Antibody mutations at a surface of bacterial deoxyuridine 5'-triphosphate nucleotidohydrolase

An isoleucine on a strand of bacterial deoxyuridine 5'-triphosphate nucleotidohydrolase offers a hydrophobic foothold among threonines and other polar residues. An antibody Fv is modelled against this surface and mutated in rounds, each starting from the best version so far, the working design. No measurements stand behind the structures or binding outcomes; all are computed predictions.

Target sequence: MNIPITGDERNITYAHEGDAGADLRSVEDTIITPNSRILVHTGLHMAIPSGYVGMVCPRSGFALKQGVTVLNAPGIVDSGYRGEVGVILLNTSEQTVTVHKGDRIAQMVFVPYVHMAFEHVESLPETDRGEGGFGSTGKE

Starting design: VH: QVQLVQSGAEVKKPGASVKVSCKASGYDPDKYPLHWVRQAPGQRPEWMGWIFFKLGFTKYSQKFQDRVNLTRDTSASTVFMELINLRFEDTAIYYCIRIHGGSPWGQGTLVTVSS VL: EIVLTQSPLSLPVTLGQPASISCRSSQDLSFFRGTQLLNWFQQRPGQSPRRLIYKASNRDSGVPDRFSGSGSGTDFTLRISRVEAEDIGVYYCMQDLQEPYTFGQGTRLEIK

Folding the sequences together gives this model.
């Protein structure tokens, strides 16, 4: 399956054929100061096929070793979006993190999705669980 | 401890440019950028941008992006802020500062734009 | 950009009495794990600003314990438990959550 893109094709690559995530690379040199967020540009524009969504996700190594994640993960890139794919990076550490042009800053996963129609009702069908989800999965 | 020492006061005419220096001592170039902030008389401070000394990376606030240039001289442990096409409203005290890892401010440099 | 609004803008106080300065943000300043990215600075007459408080409530090194900061989300307070003569000056709140970093209008503290 092919996705039309513009920009430097080297800024989105699969490292291995079986990988779910394609590495996204920075088009710019910048830094992320301690405890701050920044938009990092990829220079990429893409036409994701209808029925699929691009999800911008953190890289494990970047998260573990430098404390950097994608703030809005997963970042939603809709099939109709033609703007630049940007990565909102969050530095959770007390150290300045550097980003060089060409550095891998995130990964993109392409996922099929279901578009729902919402039907307003006055009440919901009863279940064994009811409203218990918050008590069983929320606060300790 | 980080100390930031700035160049002296300047008087400039409208349309000219100014270049303010900031010499850092005790500075760790791998940890934190140096920021520039100005404070016009009676006004709140206003953030202009930063330079990461080790690599020379810069970022500017949108307001100043077309008129400010930040540079460094690694051999002298010094950064420079240049503001071009000066206007009367650019009259202010200009500070180099560090925001993270402690927050030292330079002593400030008064730039007066006067005809 | 994030707008910070301080009140009062002028604060006359009697020596030895408490003082409080409010800062309200146009946006939530909460960061990862609830850290509040709001700072307080003191600018004495003729001097450059000095940081008093970072992350809303942490006193900077060398800051007397009569200064304290509190608040979260959009509402923050700097408190001086007993005002001393050297506390005269202008106090600014400042956010470092997102660029451009912005300051409040300032609160001028004066002794009656």
């Amino acid at each position: 399956m092919n996705i039309p893109i513009t920009g430097d094709e080297r800024n989105i690559t699969y490292a291995h054929e079986g990988d779910a995530g394609a590495d996204l690379r920075s088009v710019e040199d910048t830094i992320i100061t301690p405890n701050s967020r920044i938009l990092v540009h990829t220079g990429l524009h893409m036409a994701i096929p209808s029925g699929y969504v691009g999800m911008v996700c953190p890289r494990s190594g970047f998260a573990l070793k430098q404390g950097v994640t994608v703030l809005n993960a997963p970042g939603i890139v809709d099939s109709g979006y033609r703007g630049e794919v940007g990565v909102i990076l969050l530095n959770t550490s007390e150290q300045t993190v550097t980003v060089h042009k060409g550095d891998r800053i995130a990964q993109m996963v392409f996922v099929p999705y279901v578009h729902m129609a919402f039907e307003h009702v006055e009440s919901l069908p009863e279940t064994d669980r009811g409203e218990g989800g918050f008590g069983s999965t929320g606060k300790e | 401890q980080v100390q930031l020492v700035q160049s002296g006061a300047e008087v400039k005419k409208p349309g000219a440019s100014v270049k303010v220096s900031c010499k850092a001592s005790g500075y760790d170039p791998d940890k934190y950028p140096l920021h520039w902030v100005r404070q016009a008389p009676g006004q709140r401070p206003e953030w202009m941008g930063w330079i990461f000394f080790k690599l020379g990376f810069t970022k500017y606030s949108q307001k100043f992006q077309d008129r400010v240039n930040l540079t460094r001289d690694t051999s002298a442990s010094t950064v420079f802020m240049e503001l071009i096409n000066l206007r009367f409203e650019d009259t202010a005290i200009y500070y180099c500062i560090r925001i993270h890892g402690g927050s030292p401010w330079g002593q400030g440099t008064l730039v007066t734009v006067s005809s | 950009e994030i707008v910070l609004t301080q009140s009062p803008l002028s604060l006359p106080v009697t020596l030895g009495q408490p003082a409080s300065i409010s800062c309200r943000s146009s946006q939530d300043l909460s960061f990862f794990r609830g850290t509040q990215l709001l700072n307080w600075f003191q600018q004495r007459p003729g001097q450059s600003p000095r940081r008093l408080i970072y992350k809303a409530s942490n006193r900077d090194s060398g800051v007397p314990d009569r200064f304290s900061g509190s608040g979260s989300g959009t509402d923050f307070t700097l408190r001086i438990s007993r005002v001393e003569a050297e506390d005269i000056g202008v106090y600014y709140c400042m956010q470092d959550l997102q660029e451009p970093y912005t300051f409040g209008q300032g609160t001028r503290l004066e002794i009656k």

Binder residues are marked HC (heavy chain) or LC (light chain), and numbering runs sequentially along each chain. At the outset, HC P33, HC W50 and HC F52 gather around target I31. LC F31 and LC F32 rest on target L90, and LC K55 pairs with target E94.

1. The first round evaluates LC L37->K in CDR-L1, where the leucine only grazes target N35. This binder is predicted to bind more strongly than the starting design and becomes the working design. The lysine forms a hydrogen bond to the backbone of target N35, which leucine's side chain cannot do, and this probably explains the gain.

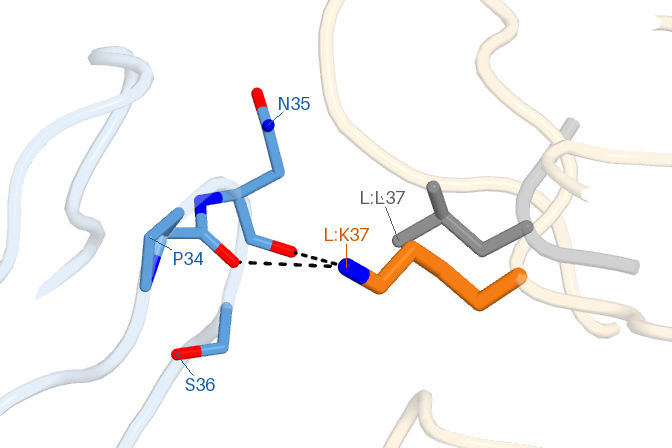
LC L37->K beside target P34, N35 and S36, with the old side chain gray, the new one orange and target residues blue. Only one of the repeated predictions is pictured each time, with dashes for its possible hydrogen bonds; the description keeps to bonds found in a majority of the models.

2. HC F52->Y alters a CDR-H2 ring lying against target I31, T96 and T98, while LC K55->N replaces the CDR-L2 partner of target E94. The pair hardly moves predicted binding and is not kept. The tyrosine retains target I31 and T96, but the salt bridge disappears and HC H100 leaves target P34. These lost contacts may be dispensable, or the mutations may offset each other.

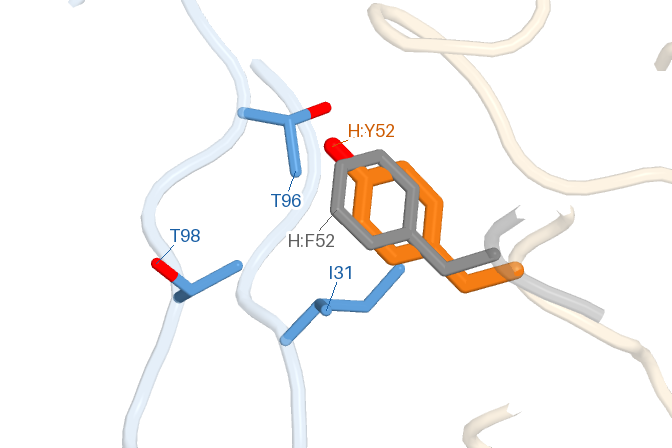
HC F52->Y with target I31, T96 and T98.

3. LC K37->M replaces the lysine bonded to the backbone of target N35. Its computed effect is to reduce binding relative to the working design, so lysine stays. Methionine has similar reach but only brushes target N35, suggesting that the amino group matters more than length in this setting.

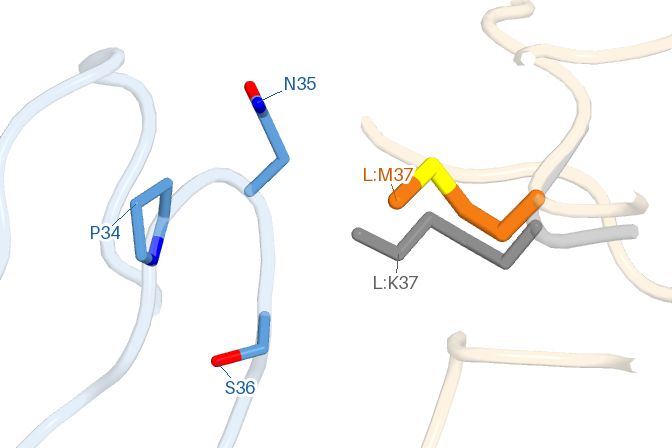
LC K37->M with target P34, N35 and S36.

4. HC P33->L changes a CDR-H1 residue touching target I31 and T33, and HC K54->T changes a CDR-H2 residue without stable contact. Our calculations indicate that the pair favors complex formation, and both are retained. The leucine meets target T33, while the threonine stays unengaged. HC K31 and HC Y32 now lie against target Q95, and the former's hydrogen bond with target T96 becomes backbone to backbone. HC Y32 gives up target P34, and HC F52 gives up target T98. CDR-H1 may be better seated, though neither mutation can be credited alone.

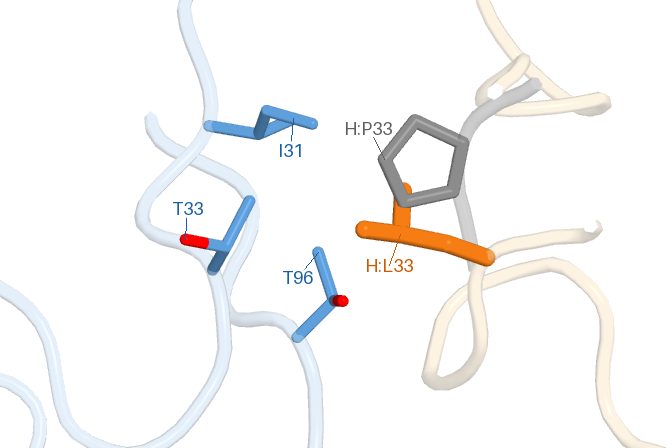
HC P33->L with target I31, T33 and T96.

5. HC F57->W enlarges a CDR-H2 ring that spans target D29, T30 and I31. In this variant the binder's modelled hold is weaker, and phenylalanine stays. Tryptophan covers the same residues, but HC L33 and HC W50 lose target T33 and HC Y32 loses target Q95. Although HC F52 regains target T98, the extra bulk seems to unsettle nearby packing.

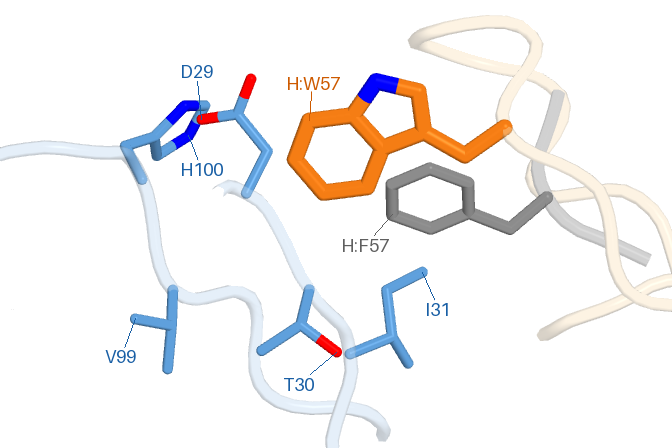
HC F57->W with target D29, T30, I31, V99 and H100.

6. This round evaluates HC L55->I in CDR-H2, where leucine lightly touches target D29 and T98. The variant is predicted to bind more weakly and is set aside. Isoleucine skims target I31 and T98, while HC F57 loses target D29 and the salt bridge from LC K55 to target E94 breaks. Branching nearer the backbone may fit this loop less well.

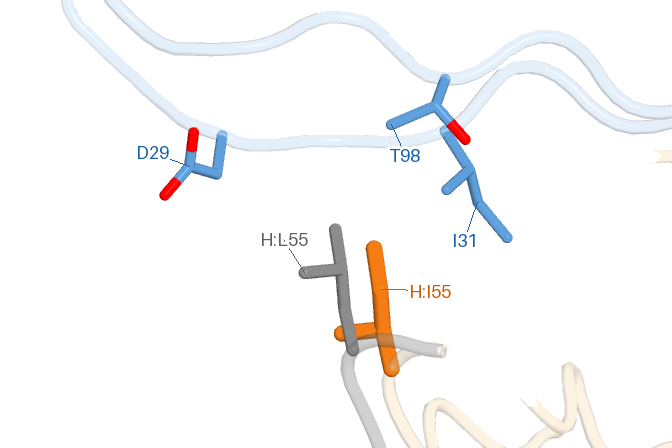
HC L55->I with target D29, I31 and T98.

7. HC K31->N shortens the CDR-H1 residue that lies along target Q95 and shares a backbone hydrogen bond with target T96. The mutation severely impairs predicted binding and is discarded. No reliable bound arrangement emerges, so new contacts cannot be assigned. Lysine's long side chain may help hold the two backbones together.

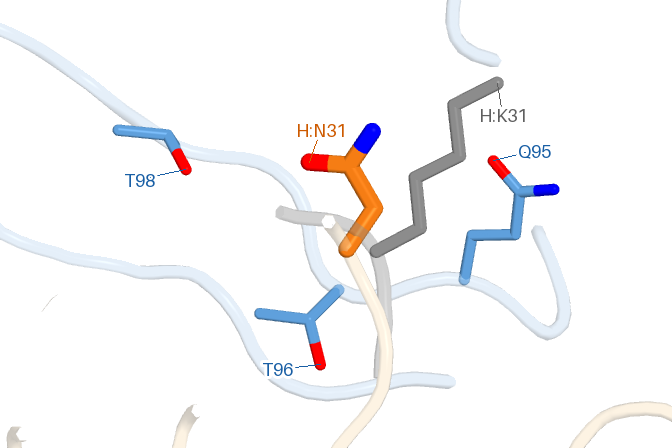
HC K31->N with target Q95, T96 and T98.

8. LC F31->L removes a CDR-L1 ring resting on target N35, S36 and L90. What this does to modelled binding is reduce it, and phenylalanine is retained. Leucine reaches only target N35, so the breadth of the ring probably supplies something that hydrophobicity alone does not.

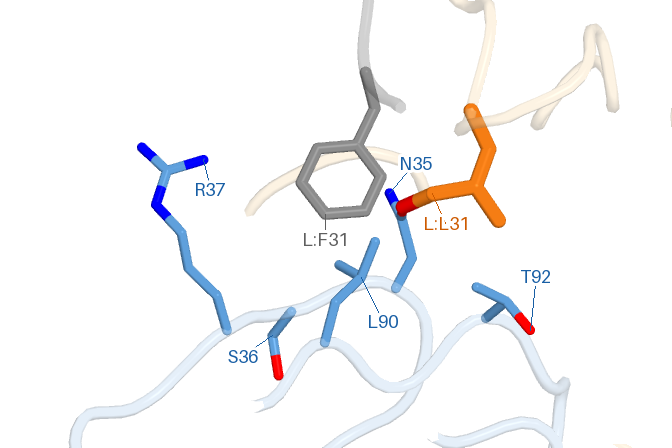
LC F31->L with target N35, S36, R37, L90 and T92.

9. HC D30->L replaces a CDR-H1 aspartate in marginal contact with target T96 and T98. Our calculations indicate that it strongly disfavors complex formation, and it is dropped. The binder cannot be placed with confidence. The aspartate's slight contacts do not explain so large a loss, though it might support the loop's shape.

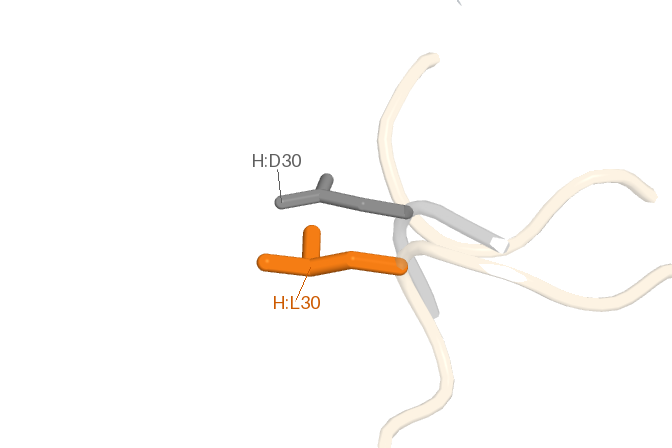
HC D30->L, with no target residue near enough to draw.

10. HC L33->M and LC F31->S together alter the leucine on target T33 and the ring over target N35, S36 and L90. The predicted hold is far weaker, and neither is kept. The complex is too uncertain to interpret. Loss of the ring is a plausible cause given round 8, but the methionine may also contribute.

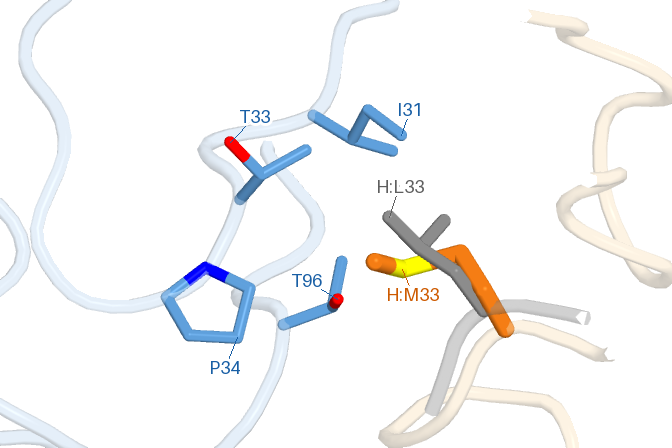
HC L33->M with target I31, T33, P34 and T96.

11. HC K31->Q is evaluated with LC F31->M, changing the lysine at target Q95 and T96 and the ring at target N35, S36 and L90. This binder is expected to bind far more weakly and is rejected. It yields no dependable model of the complex. Both positions have suffered from single substitutions, so either mutation could be responsible.

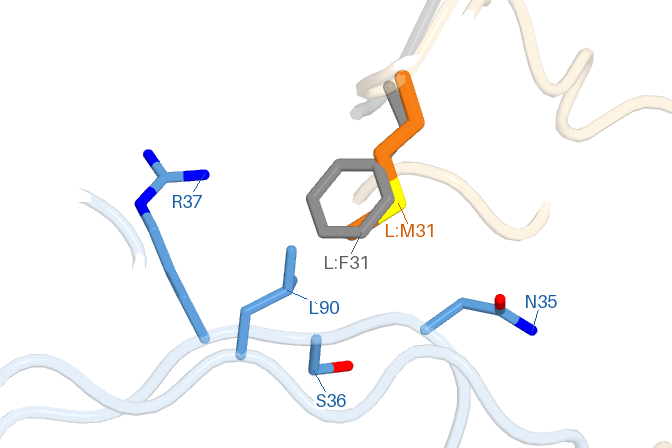
LC F31->M with target N35, S36, R37 and L90.

12. HC G56->P replaces a CDR-H2 glycine that has no lasting contact with the target. The mutation improves predicted binding and enters the working design. Proline makes no lasting contact either, so the contacts offer no explanation. Its ring may stiffen the loop between HC L55 and HC F57 in a useful conformation.

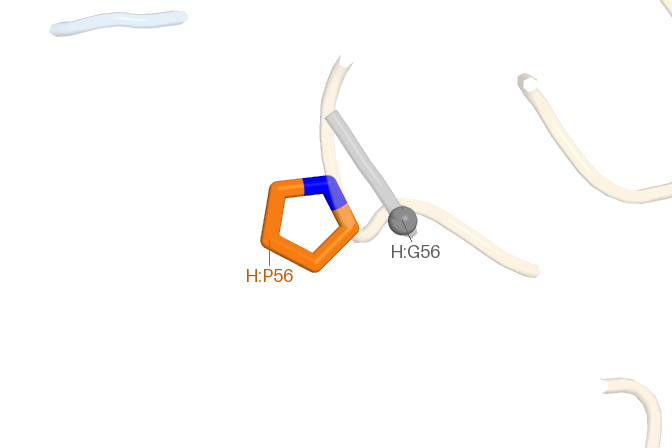
HC G56->P, with no target residue close enough to show.

13. HC P29->I in CDR-H1 and LC R33->L in CDR-L1 change residues that do not steadily engage the target. Their joint effect on computed binding is to improve it, and both are carried forward. Neither new side chain engages the target, but HC L55 now settles against target T98. The benefit is presumably indirect and cannot be assigned to one mutation.

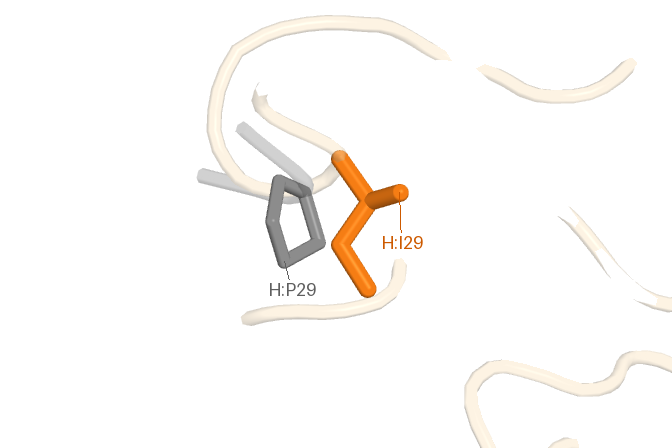
HC P29->I, with no target residue within drawing distance.

14. HC G101->K adds a long, positive side chain in CDR-H3, where glycine just reaches target E94. Our calculations indicate that this disfavors complex formation, so glycine remains. Despite the nearby acid, lysine finds no stable partner. HC H100 loses target P34 while LC F31 picks up target S36, and the loop may depend on glycine's small size or flexibility.

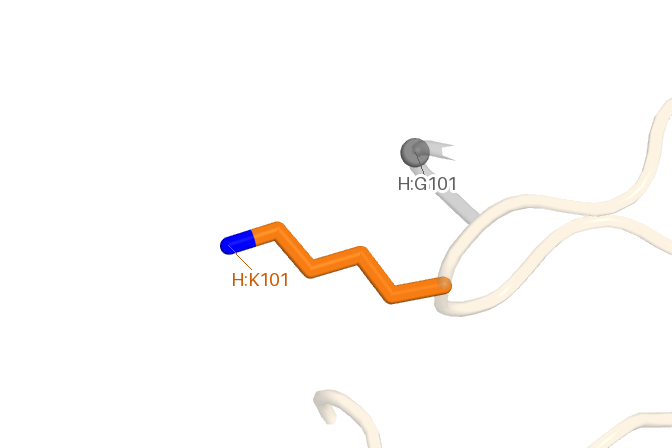
HC G101->K, with the old binder laid onto the new pose and no target residue near enough to draw.

15. HC F52->K puts a charged chain in place of the ring on target I31 and T96. The modelled hold is far weaker, and the mutation is not adopted. Lysine still touches target I31 and forms a hydrogen bond to target T98, but the binder shifts. HC L33 gains target T96, while HC Y32 loses a hydrogen bond to target Q95 and HC L55 leaves target T98. Together with the apparent tolerance of tyrosine in round 2, this suggests that an aromatic ring positions the binder.

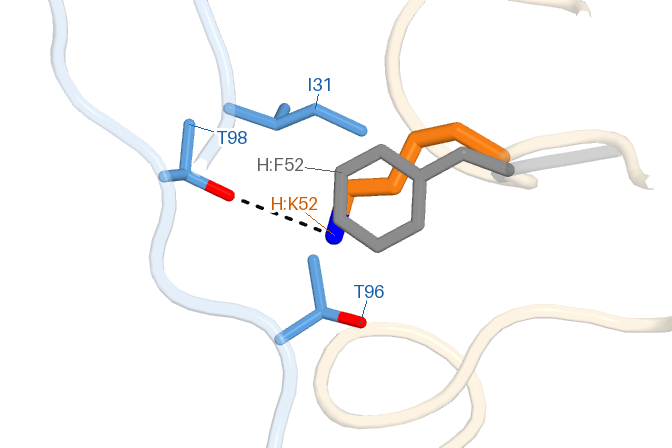
HC F52->K with target I31, T96 and T98.

16. HC L33->V is evaluated with LC K37->M; the leucine touches target T33, and the lysine by now simply rests against target N35. This binder is predicted to bind about as strongly as the working design, which stays unchanged. Both contacts persist, and target E94 gains a backbone hydrogen bond from HC G101 and a salt bridge with LC R51, while HC L55 loses target T98. These gains may offset the cost of methionine seen in round 3, or lysine may matter less without its hydrogen bond.

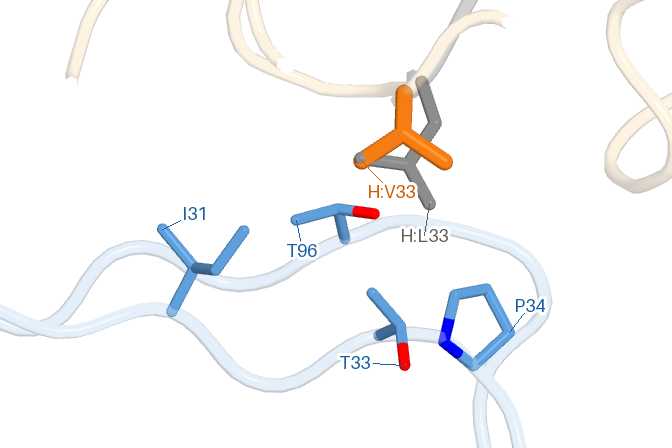
HC L33->V with target I31, T33, P34 and T96.

17. HC L33->Y enlarges the residue on target T33, and LC F32->M removes a CDR-L1 ring from target L90. The pair greatly impairs predicted binding and is discarded. No trustworthy placement of the binder results. Crowding by tyrosine and loss of aromatic packing are both plausible, but cannot be separated.

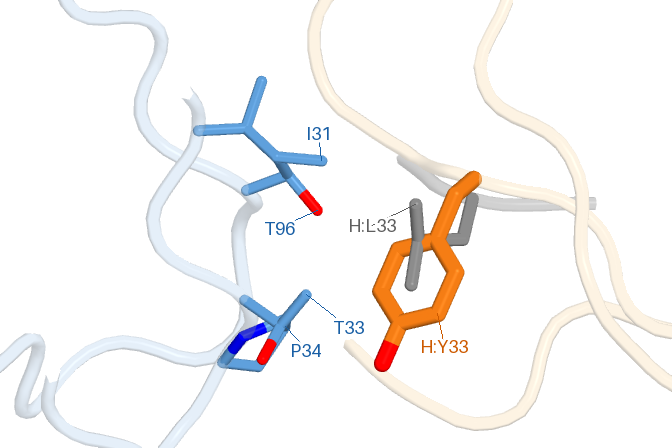
HC L33->Y with target I31, T33, P34 and T96.

The best design overall is that of round 13, carrying HC P29->I, HC P33->L, HC K54->T, HC G56->P, LC R33->L and LC L37->K. It is predicted to bind far better than the starting design, although confidence in its modelled interface is moderate.

Final design: VH: QVQLVQSGAEVKKPGASVKVSCKASGYDIDKYLLHWVRQAPGQRPEWMGWIFFTLPFTKYSQKFQDRVNLTRDTSASTVFMELINLRFEDTAIYYCIRIHGGSPWGQGTLVTVSS VL: EIVLTQSPLSLPVTLGQPASISCRSSQDLSFFLGTQKLNWFQQRPGQSPRRLIYKASNRDSGVPDRFSGSGSGTDFTLRISRVEAEDIGVYYCMQDLQEPYTFGQGTRLEIK

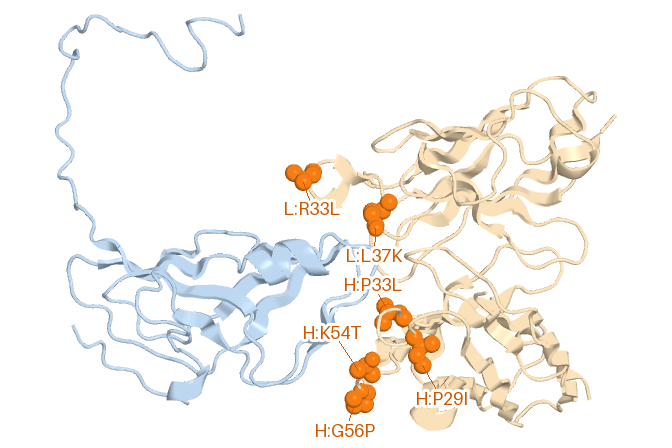
The whole final complex, with the target pale blue, the binder pale orange and side chains that differ from the start as orange spheres.

Against this target, the predictions favor aromatic packing in two places. HC W50, HC F52 and HC F57 surround target I31, while LC F31 and LC F32 cover target L90. Moderately sized aliphatic residues complete the packing, with HC L33 on target T33 and HC L55 on target T98. Along the polar loops, HC K31 and HC Y32 engage target Q95, the backbone of HC K31 pairs with that of target T96, and HC H100 meets target P34 and E94. Beside target N35, LC K37 outperforms leucine and methionine when the position is varied alone. Residues without direct contact also count, as the preference for HC P56 and HC D30 shows.

The predictions argue against trading HC F52 for lysine, removing the ring of LC F31, enlarging HC F57, shortening HC K31, or moving the branch point of HC L55. They also disfavor lysine in place of HC G101, despite the opposite charge nearby. What they favor is well-fitted rings on the hydrophobic strand residues, long polar side chains along the target's loops, and binder loops shaped to present both.